A binder for this site faces a mostly helical surface where greasy side chains lie among charged ones, so it has to cover the first kind without stranding the second away from water. The target is an ANTAR domain-containing protein from Streptomyces, and the binder is a nanobody. Structures and binding changes here all come from computation, not from experiments.

Target sequence: MEVGQLKHALASHEVVDQAIGVIVATGHMSPGESFDVLREVSMHTNIKLRHVAELVIEWGRTGNLCADVRHELDRRLAQRRAQGAASQPA

Starting nanobody: QVQLVESGGGLVQAGGSLRLSCAASGSTSSIAIMGWYRQAPGKQRELVAVITSDGDTNYADSVEGRSTISSDNAKNTVYLQLSSLKPEDTAVYYCNAAVPGRGPSFGFIDYWGQGTQVTVSS

In silico complex, binder last:
């Protein structure tokens, strides 16, 4: 494995890890659950995981997220709250 | 804004059944979760049942096997069917709706109804 291939693999992991951080902060869930949310959003939207991660990072920065991805993210967060994995109402 | 109106509470004998209804109005298309909570005198409000817009449900252990939460096709009304009622089920039952916050938020905005009294006599 050349250094260039290793750098690309590390950069891909960094983007997904950054997106996990956004979901942890907004959804109050574990990193593992946050990854599952990203993966499920990717699966249901047919958007590649790395690109979903980029969109979530931008959402964290700007508050903007396209409707399809936002709706799917909301659905995944709602599912987690319903199962008791996310914050409860005050 | 979302408004919630509960109905169907009342006095019922132990072992009986009751169906609670919650009608949502206002900006209802954004509701992600609806649910029922209850508060008995001197106790904290506790979860009874929830349903997501996708139809996923969850129940508190105390009512599992004796309760069913459901919604209509429009998802503007949710129902809680309670059976095999016990005196311990006596409480004010509140409908809840959770709407995703705008922008990057840490959760949902919660809306509550005024509550409906359920009283289970021996």
């Amino acid at each position: 494995m050349e250094v260039g291939q290793l750098k690309h693999a590390l950069a891909s992991h960094e983007v997904v890890d950054q997106a996990i951080g956004v979901i942890v902060a907004t959804g109050h869930m574990s990193p593992g659950e946050s990854f599952d949310v990203l993966r499920e959003v990717s699966m249901h939207t047919n958007i590649k995981l790395r690109h979903v991660a980029e969109l979530v990072i931008e959402w964290g920065r700007t508050g903007n997220l396209c409707a399809d991805v936002r709706h799917e993210l909301d659905r995944r967060l709602a599912q987690r709250r319903a199962q008791g994995a996310a914050s409860q109402p005050a | 804004q979302v408004q919630l109106v509960e109905s169907g509470g009342g006095l019922v004998q132990a072992g009986g059944s009751l169906r609670l209804s919650c009608a949502a109005s206002g900006s209802t298309s954004s509701i992600a979760i609806m649910g029922w909570y209850r508060q008995a005198p001197g106790k904290q409000r506790e979860l009874v049942a929830v349903i997501t817009s996708d139809g996923d449900t969850n129940y508190a252990d105390s009512v599992e096997g004796r309760s069913t939460i459901s919604s209509d096709n429009a998802k503007n009304t949710v129902y809680l069917q309670l059976s095999s009622l016990k005196p311990e089920d006596t409480a004010v039952y509140y409908c809840n709706a959770a709407v995703p916050g705008r922008g990057p938020s840490f959760g949902f905005i919660d809306y509550w109804g005024q509550g409906t009294q359920v009283t289970v006599s021996s």

Nanobody residues are numbered sequentially, not by an antibody scheme. Each candidate makes replacements in the best design so far and is compared with it.

What does Ala32→Glu do in the nanobody's CDR1?

Result: It is predicted to destabilize the complex. Ala32 only grazes the target's Ala78, and the glutamate version has no reliable pose. A negative charge may be unwelcome near target Asp74. The starting design stays.

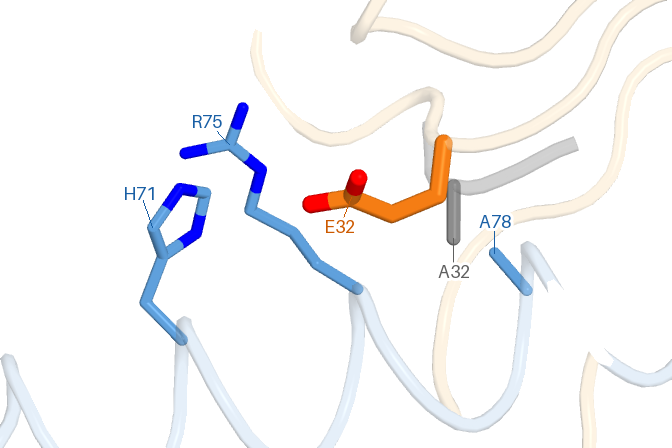
Ala32→Glu beside target His71, Arg75 and Ala78, with the old side chain gray, the new one orange and target residues blue. Only one of the repeated predictions is pictured each time, with dashes for its possible hydrogen bonds; some don't hold up in repeat predictions, and the text doesn't count them.

How does Pro104→Leu + Phe108→Tyr fare in CDR3?

Result: The pair is predicted to destabilize the complex and is dropped. Pro104 rests against target Trp59, Gly60 and Gly63, and Phe108 against Leu77, Ala78 and Arg81. With no dependable pose, either the lost proline rigidity or the added hydroxyl could be responsible.

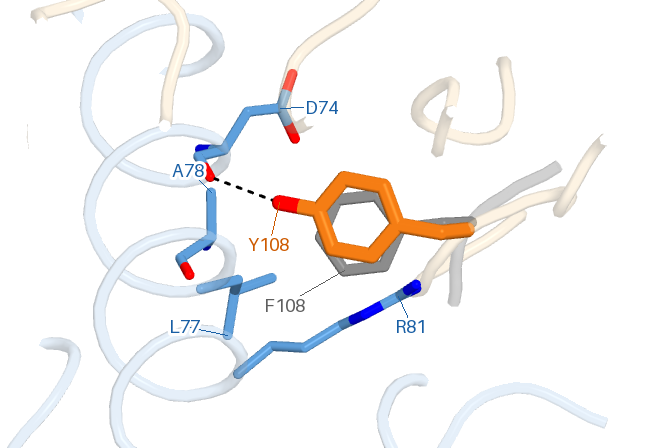
Phe108→Tyr with target Asp74, Leu77, Ala78 and Arg81.

What about Ile33→Tyr + Phe106→Pro, in CDR1 and CDR3?

Result: A large destabilization is predicted, so neither is kept. Ile33 lies against target Ala78 and Arg81, and Phe106 against Thr26. The candidate cannot be placed with confidence. Tyrosine may crowd the helix, or proline may distort the loop.

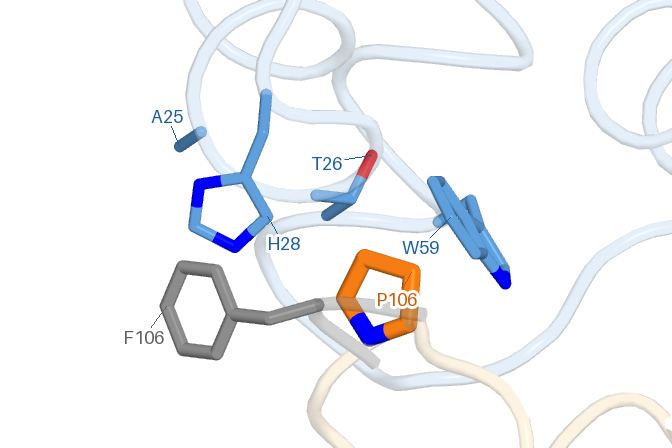
Phe106→Pro overlaid on the earlier pose, near target Ala25, Thr26, His28 and Trp59.

What comes of Gly101→Arg in CDR3?

Result: This replacement is predicted to stabilize the complex and is carried forward. Both residues hydrogen-bond to target Arg70 through their backbone, so direct contacts do not explain the gain. Replacing a flexible glycine may help settle the loop.

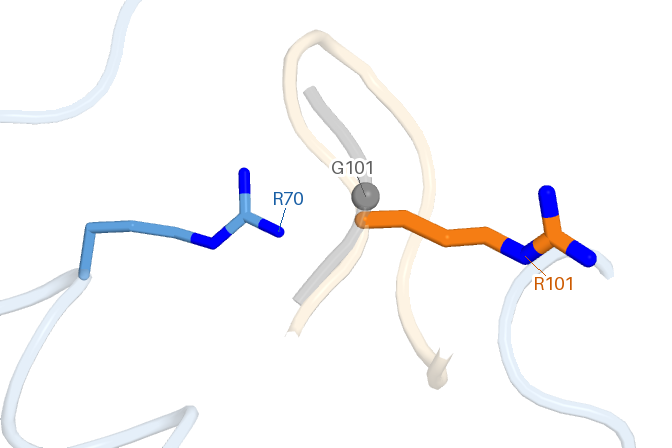
Gly101→Arg beside target Arg70.

How does Thr57→Ser + Phe106→Tyr compare, in CDR2 and CDR3?

Result: The prediction is a less stable complex, and the pair is discarded. Neither residue at 57 makes lasting contact. In the best design so far, Phe106 fills a largely hydrophobic pocket formed by target Ile23, Thr26, Gly27, Trp59, Leu73 and Leu77. Tyrosine keeps these neighbors and adds Met29, but burying its hydroxyl may cost more than that contact returns.

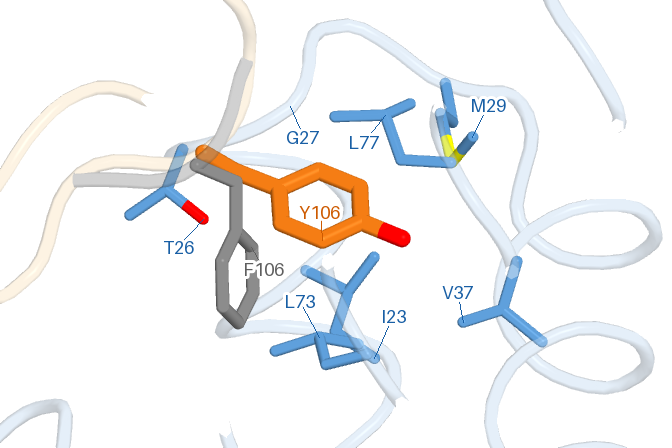
Phe106→Tyr among target Ile23, Thr26, Gly27, Met29, Val37, Leu73 and Leu77.

What follows from Ala32→Leu + Pro104→Lys?

Result: Together they are predicted to stabilize the complex, and both are adopted. Leu32 reaches across target Asp74 and Ala78, covering more helix than alanine without adding charge. Lys104 trades proline's contact with target Trp59 for contacts with Thr62 and Gly63 and a hydrogen bond to the Arg61 backbone. Either could supply the gain.

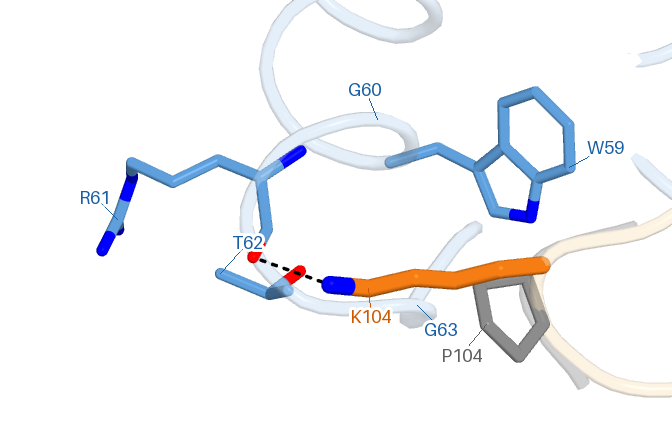
Pro104→Lys alongside target residues Trp59 to Gly63.

What is the effect of Asn58→Ser + Phe108→Tyr, in CDR2 and CDR3?

Result: They are predicted to destabilize the complex severely and are left behind. Asn58 touches target Ala82 and hydrogen-bonds to its backbone, while Phe108 covers Leu77 and Ala78. No trustworthy pose emerges. Serine may be too short for that bond, and tyrosine too polar for that patch.

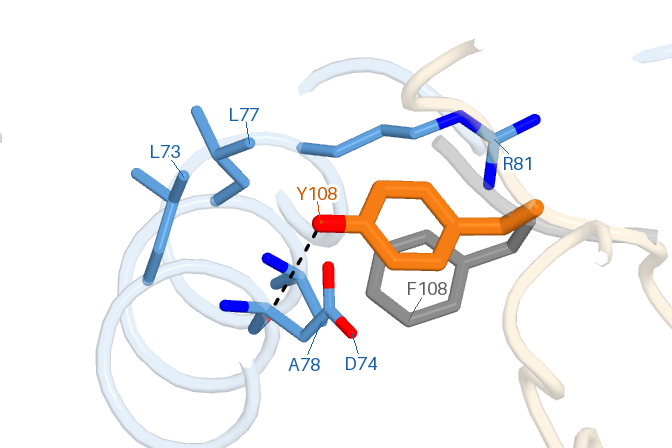
Phe108→Tyr near target Leu73, Asp74, Leu77, Ala78 and Arg81.

And Ser105→Arg + Phe108→Tyr, both in CDR3?

Result: Predicted stability falls sharply, so the best design so far stands. Ser105 hydrogen-bonds through its backbone to target Arg70, but the candidate's contacts are too uncertain to read. Tyr108 has now appeared with three different partners and lost each time, which casts suspicion on it without isolating it.

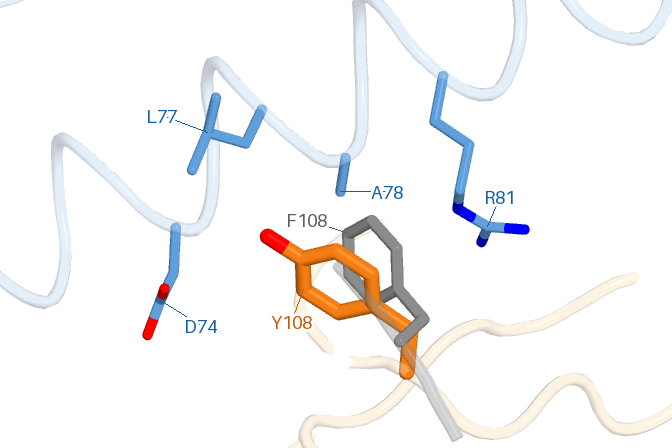
Phe108→Tyr with target Asp74, Leu77, Ala78 and Arg81.

How does the complex respond to Leu32→Asp + Val50→Ala, in CDR1 and CDR2?

Result: It is predicted to be strongly destabilized, and the pair is set aside. Leu32 covers target Asp74 and Ala78, and Val50 meets Ala82; the candidate finds no convincing pose. Aspartate may repel Asp74, as suspected for glutamate, while alanine offers less nonpolar surface than valine.

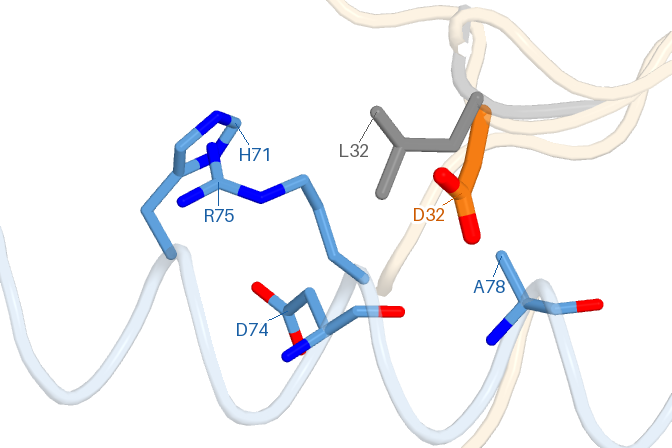
Leu32→Asp overlaid on the earlier pose, near target His71, Asp74, Arg75 and Ala78.

What does Ser105→Arg + Gly107→Ala do within CDR3?

Result: This candidate is predicted to destabilize the complex and is not retained. Arg105 touches target Trp59 and Gly60 and bonds to the Gly60 backbone, in place of serine's bond to Arg70. Ala107 loses glycine's faint contact with Leu77. The nanobody shifts, gaining contacts elsewhere but giving up its Asn58 bond to target Ala82 and its Tyr37 contact with Pro89, apparently a poor exchange.

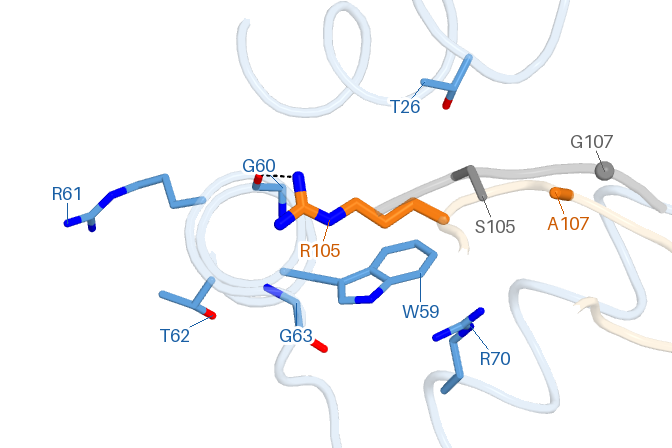
Ser105→Arg + Gly107→Ala near target Thr26, Trp59 to Gly63, and Arg70.

Where does Lys104→Gly + Phe106→Leu lead?

Result: The pair is predicted to stabilize the complex and becomes part of the best design so far. Gly104 gives up lysine's hydrogen bond and only brushes target Thr26, Trp59 and Gly63. Leu106 touches the same pocket residues as phenylalanine. The contacts do not explain the gain, though a more pliable turn or a better-fitting side chain might.

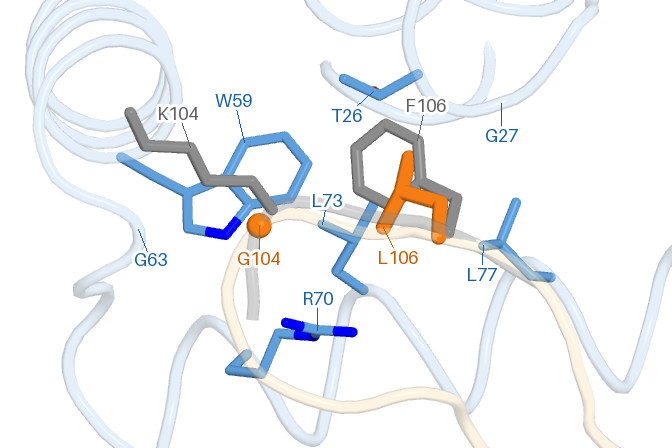
Lys104→Gly + Phe106→Leu with target Thr26, Gly27, Trp59, Gly63, Arg70, Leu73 and Leu77.

What happens with Val50→Trp + Leu106→Gln?

Result: A much less stable complex is predicted, and both are dropped. Trp50 extends beyond target Ala82 to Gln79 and Gln83, but Gln106 retains only Thr26 from the pocket, which probably suits a polar amide poorly. The nanobody moves, bringing its Asp54 near the like charge of target Glu72 and breaking the Asn58 and Asn96 hydrogen bonds to target Ala82 and Arg81.

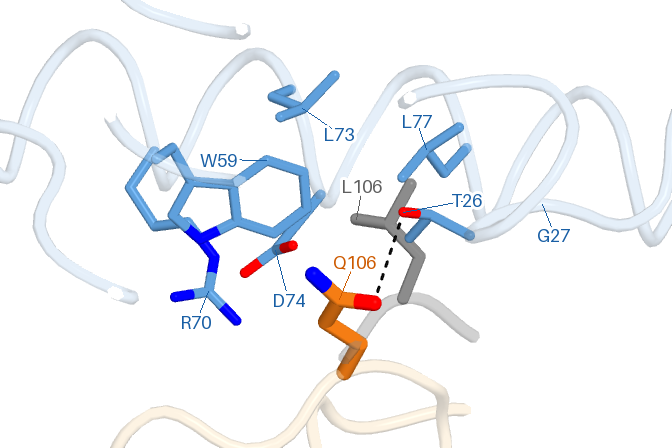
Leu106→Gln near target Thr26, Gly27, Trp59, Arg70, Leu73, Asp74 and Leu77.

How does Leu106→Trp + Asp110→Thr fare in CDR3?

Result: It is predicted to destabilize the complex greatly and goes no further. Trp106 misses target Ile23 and Leu73, perhaps being too bulky to enter fully. Thr110 loses aspartate's salt bridge with target Arg81 and its contact with Pro89. The pose also slides, costing the Val50 and Asn58 contacts with target Ala82.

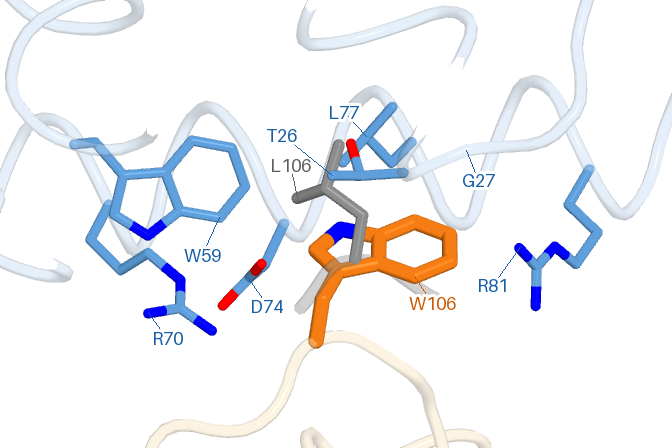
Leu106→Trp near target Thr26, Gly27, Trp59, Arg70, Asp74, Leu77 and Arg81.

What about Asn58→Tyr + Leu106→Arg?

Result: Predicted stability drops steeply, and neither is adopted. Tyr58 exchanges the bond to target Ala82 for contacts with Gln83 and Ala86. Arg106 keeps only Thr26 and Trp59, as might be expected of a charge that resists burial. In the altered pose, the nanobody's Asn96 no longer bonds to target Arg81.

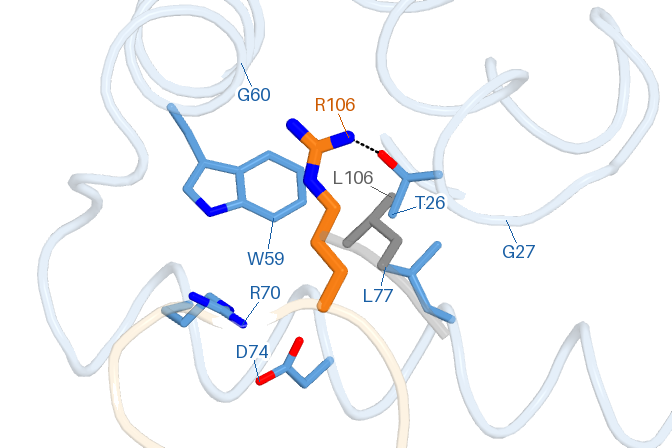
Leu106→Arg near target Thr26, Gly27, Trp59, Gly60, Arg70, Asp74 and Leu77.

What comes of Asp54→Tyr + Leu106→Lys, in CDR2 and CDR3?

Result: Marked destabilization is predicted, so the best design so far is unchanged. Asp54 forms salt bridges with target Arg75 and Arg76, which tyrosine cannot, and lysine puts a charge on the residue that fills the pocket. Both are plausible causes, but the pose is too uncertain to tell.

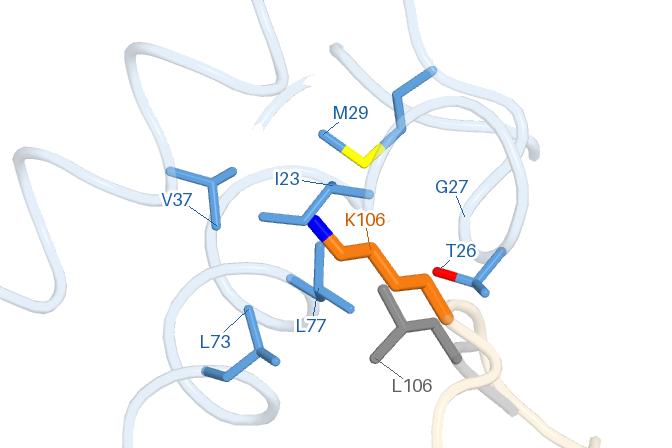
Leu106→Lys overlaid on the earlier pose, among target Ile23, Thr26, Gly27, Met29, Val37, Leu73 and Leu77.

How does Asn96→Gly + Gly104→Leu compare, both in CDR3?

Result: The pair is predicted to destabilize the complex heavily and is discarded. Gly96 lacks the amide that bonds to target Arg81, and Leu104 adds branched bulk where glycine skims the surface. No reliable pose results. Size alone is an unlikely explanation at 104, since lysine was accommodated earlier.

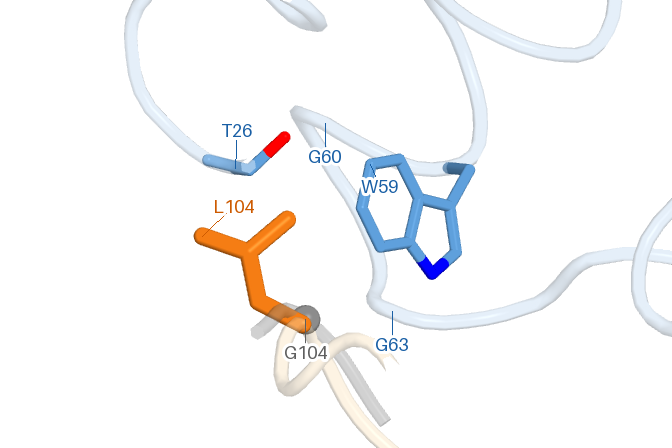
Gly104→Leu near target Thr26, Trp59, Gly60 and Gly63.

The best design overall carries Ala32→Leu + Gly101→Arg + Pro104→Gly + Phe106→Leu. It is predicted to form a far more stable complex than the starting nanobody, with a confidently modelled interface.

Final nanobody: QVQLVESGGGLVQAGGSLRLSCAASGSTSSILIMGWYRQAPGKQRELVAVITSDGDTNYADSVEGRSTISSDNAKNTVYLQLSSLKPEDTAVYYCNAAVPRRGGSLGFIDYWGQGTQVTVSS

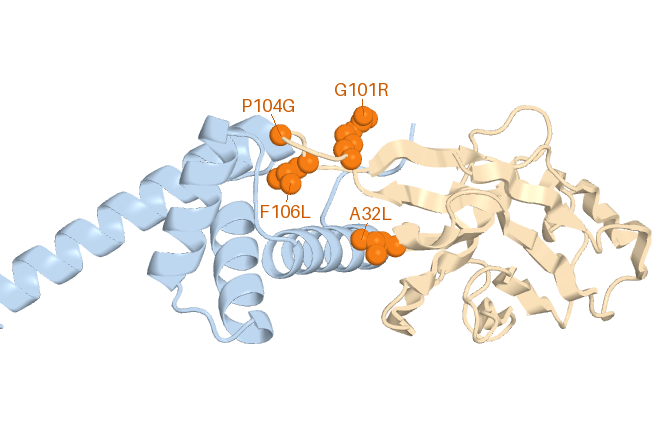
The whole final complex, with the target pale blue, the nanobody pale orange and side chains that differ from the start as orange spheres.

For this target, the predictions favor a medium-sized hydrophobic side chain at nanobody position 106, in the pocket lined by target Ile23, Trp59, Leu73 and Leu77. Nonpolar Leu32, Ile33, Val50 and Phe108 cover the target helix from Asp74 to Ala82, while framework Tyr37 and Trp112 meet target Pro89.

The favored polar contacts are Asp54 with target Arg75 and Arg76, Asp110 and Asn96 with Arg81, and Asn58 with the Ala82 backbone. CDR3 holds target Arg70 through its own backbone at 101, 103 and 105, with arginine preferred over glycine at 101 and glycine suiting the turn at 104.

The predictions argue against acids at 32, tyrosine at 108, leucine at 104, arginine at 105, and proline or polar, charged or oversized residues at 106, as well as against removing the acids that meet the target's arginines. Most of these warnings come from paired replacements, so they describe patterns rather than isolated effects.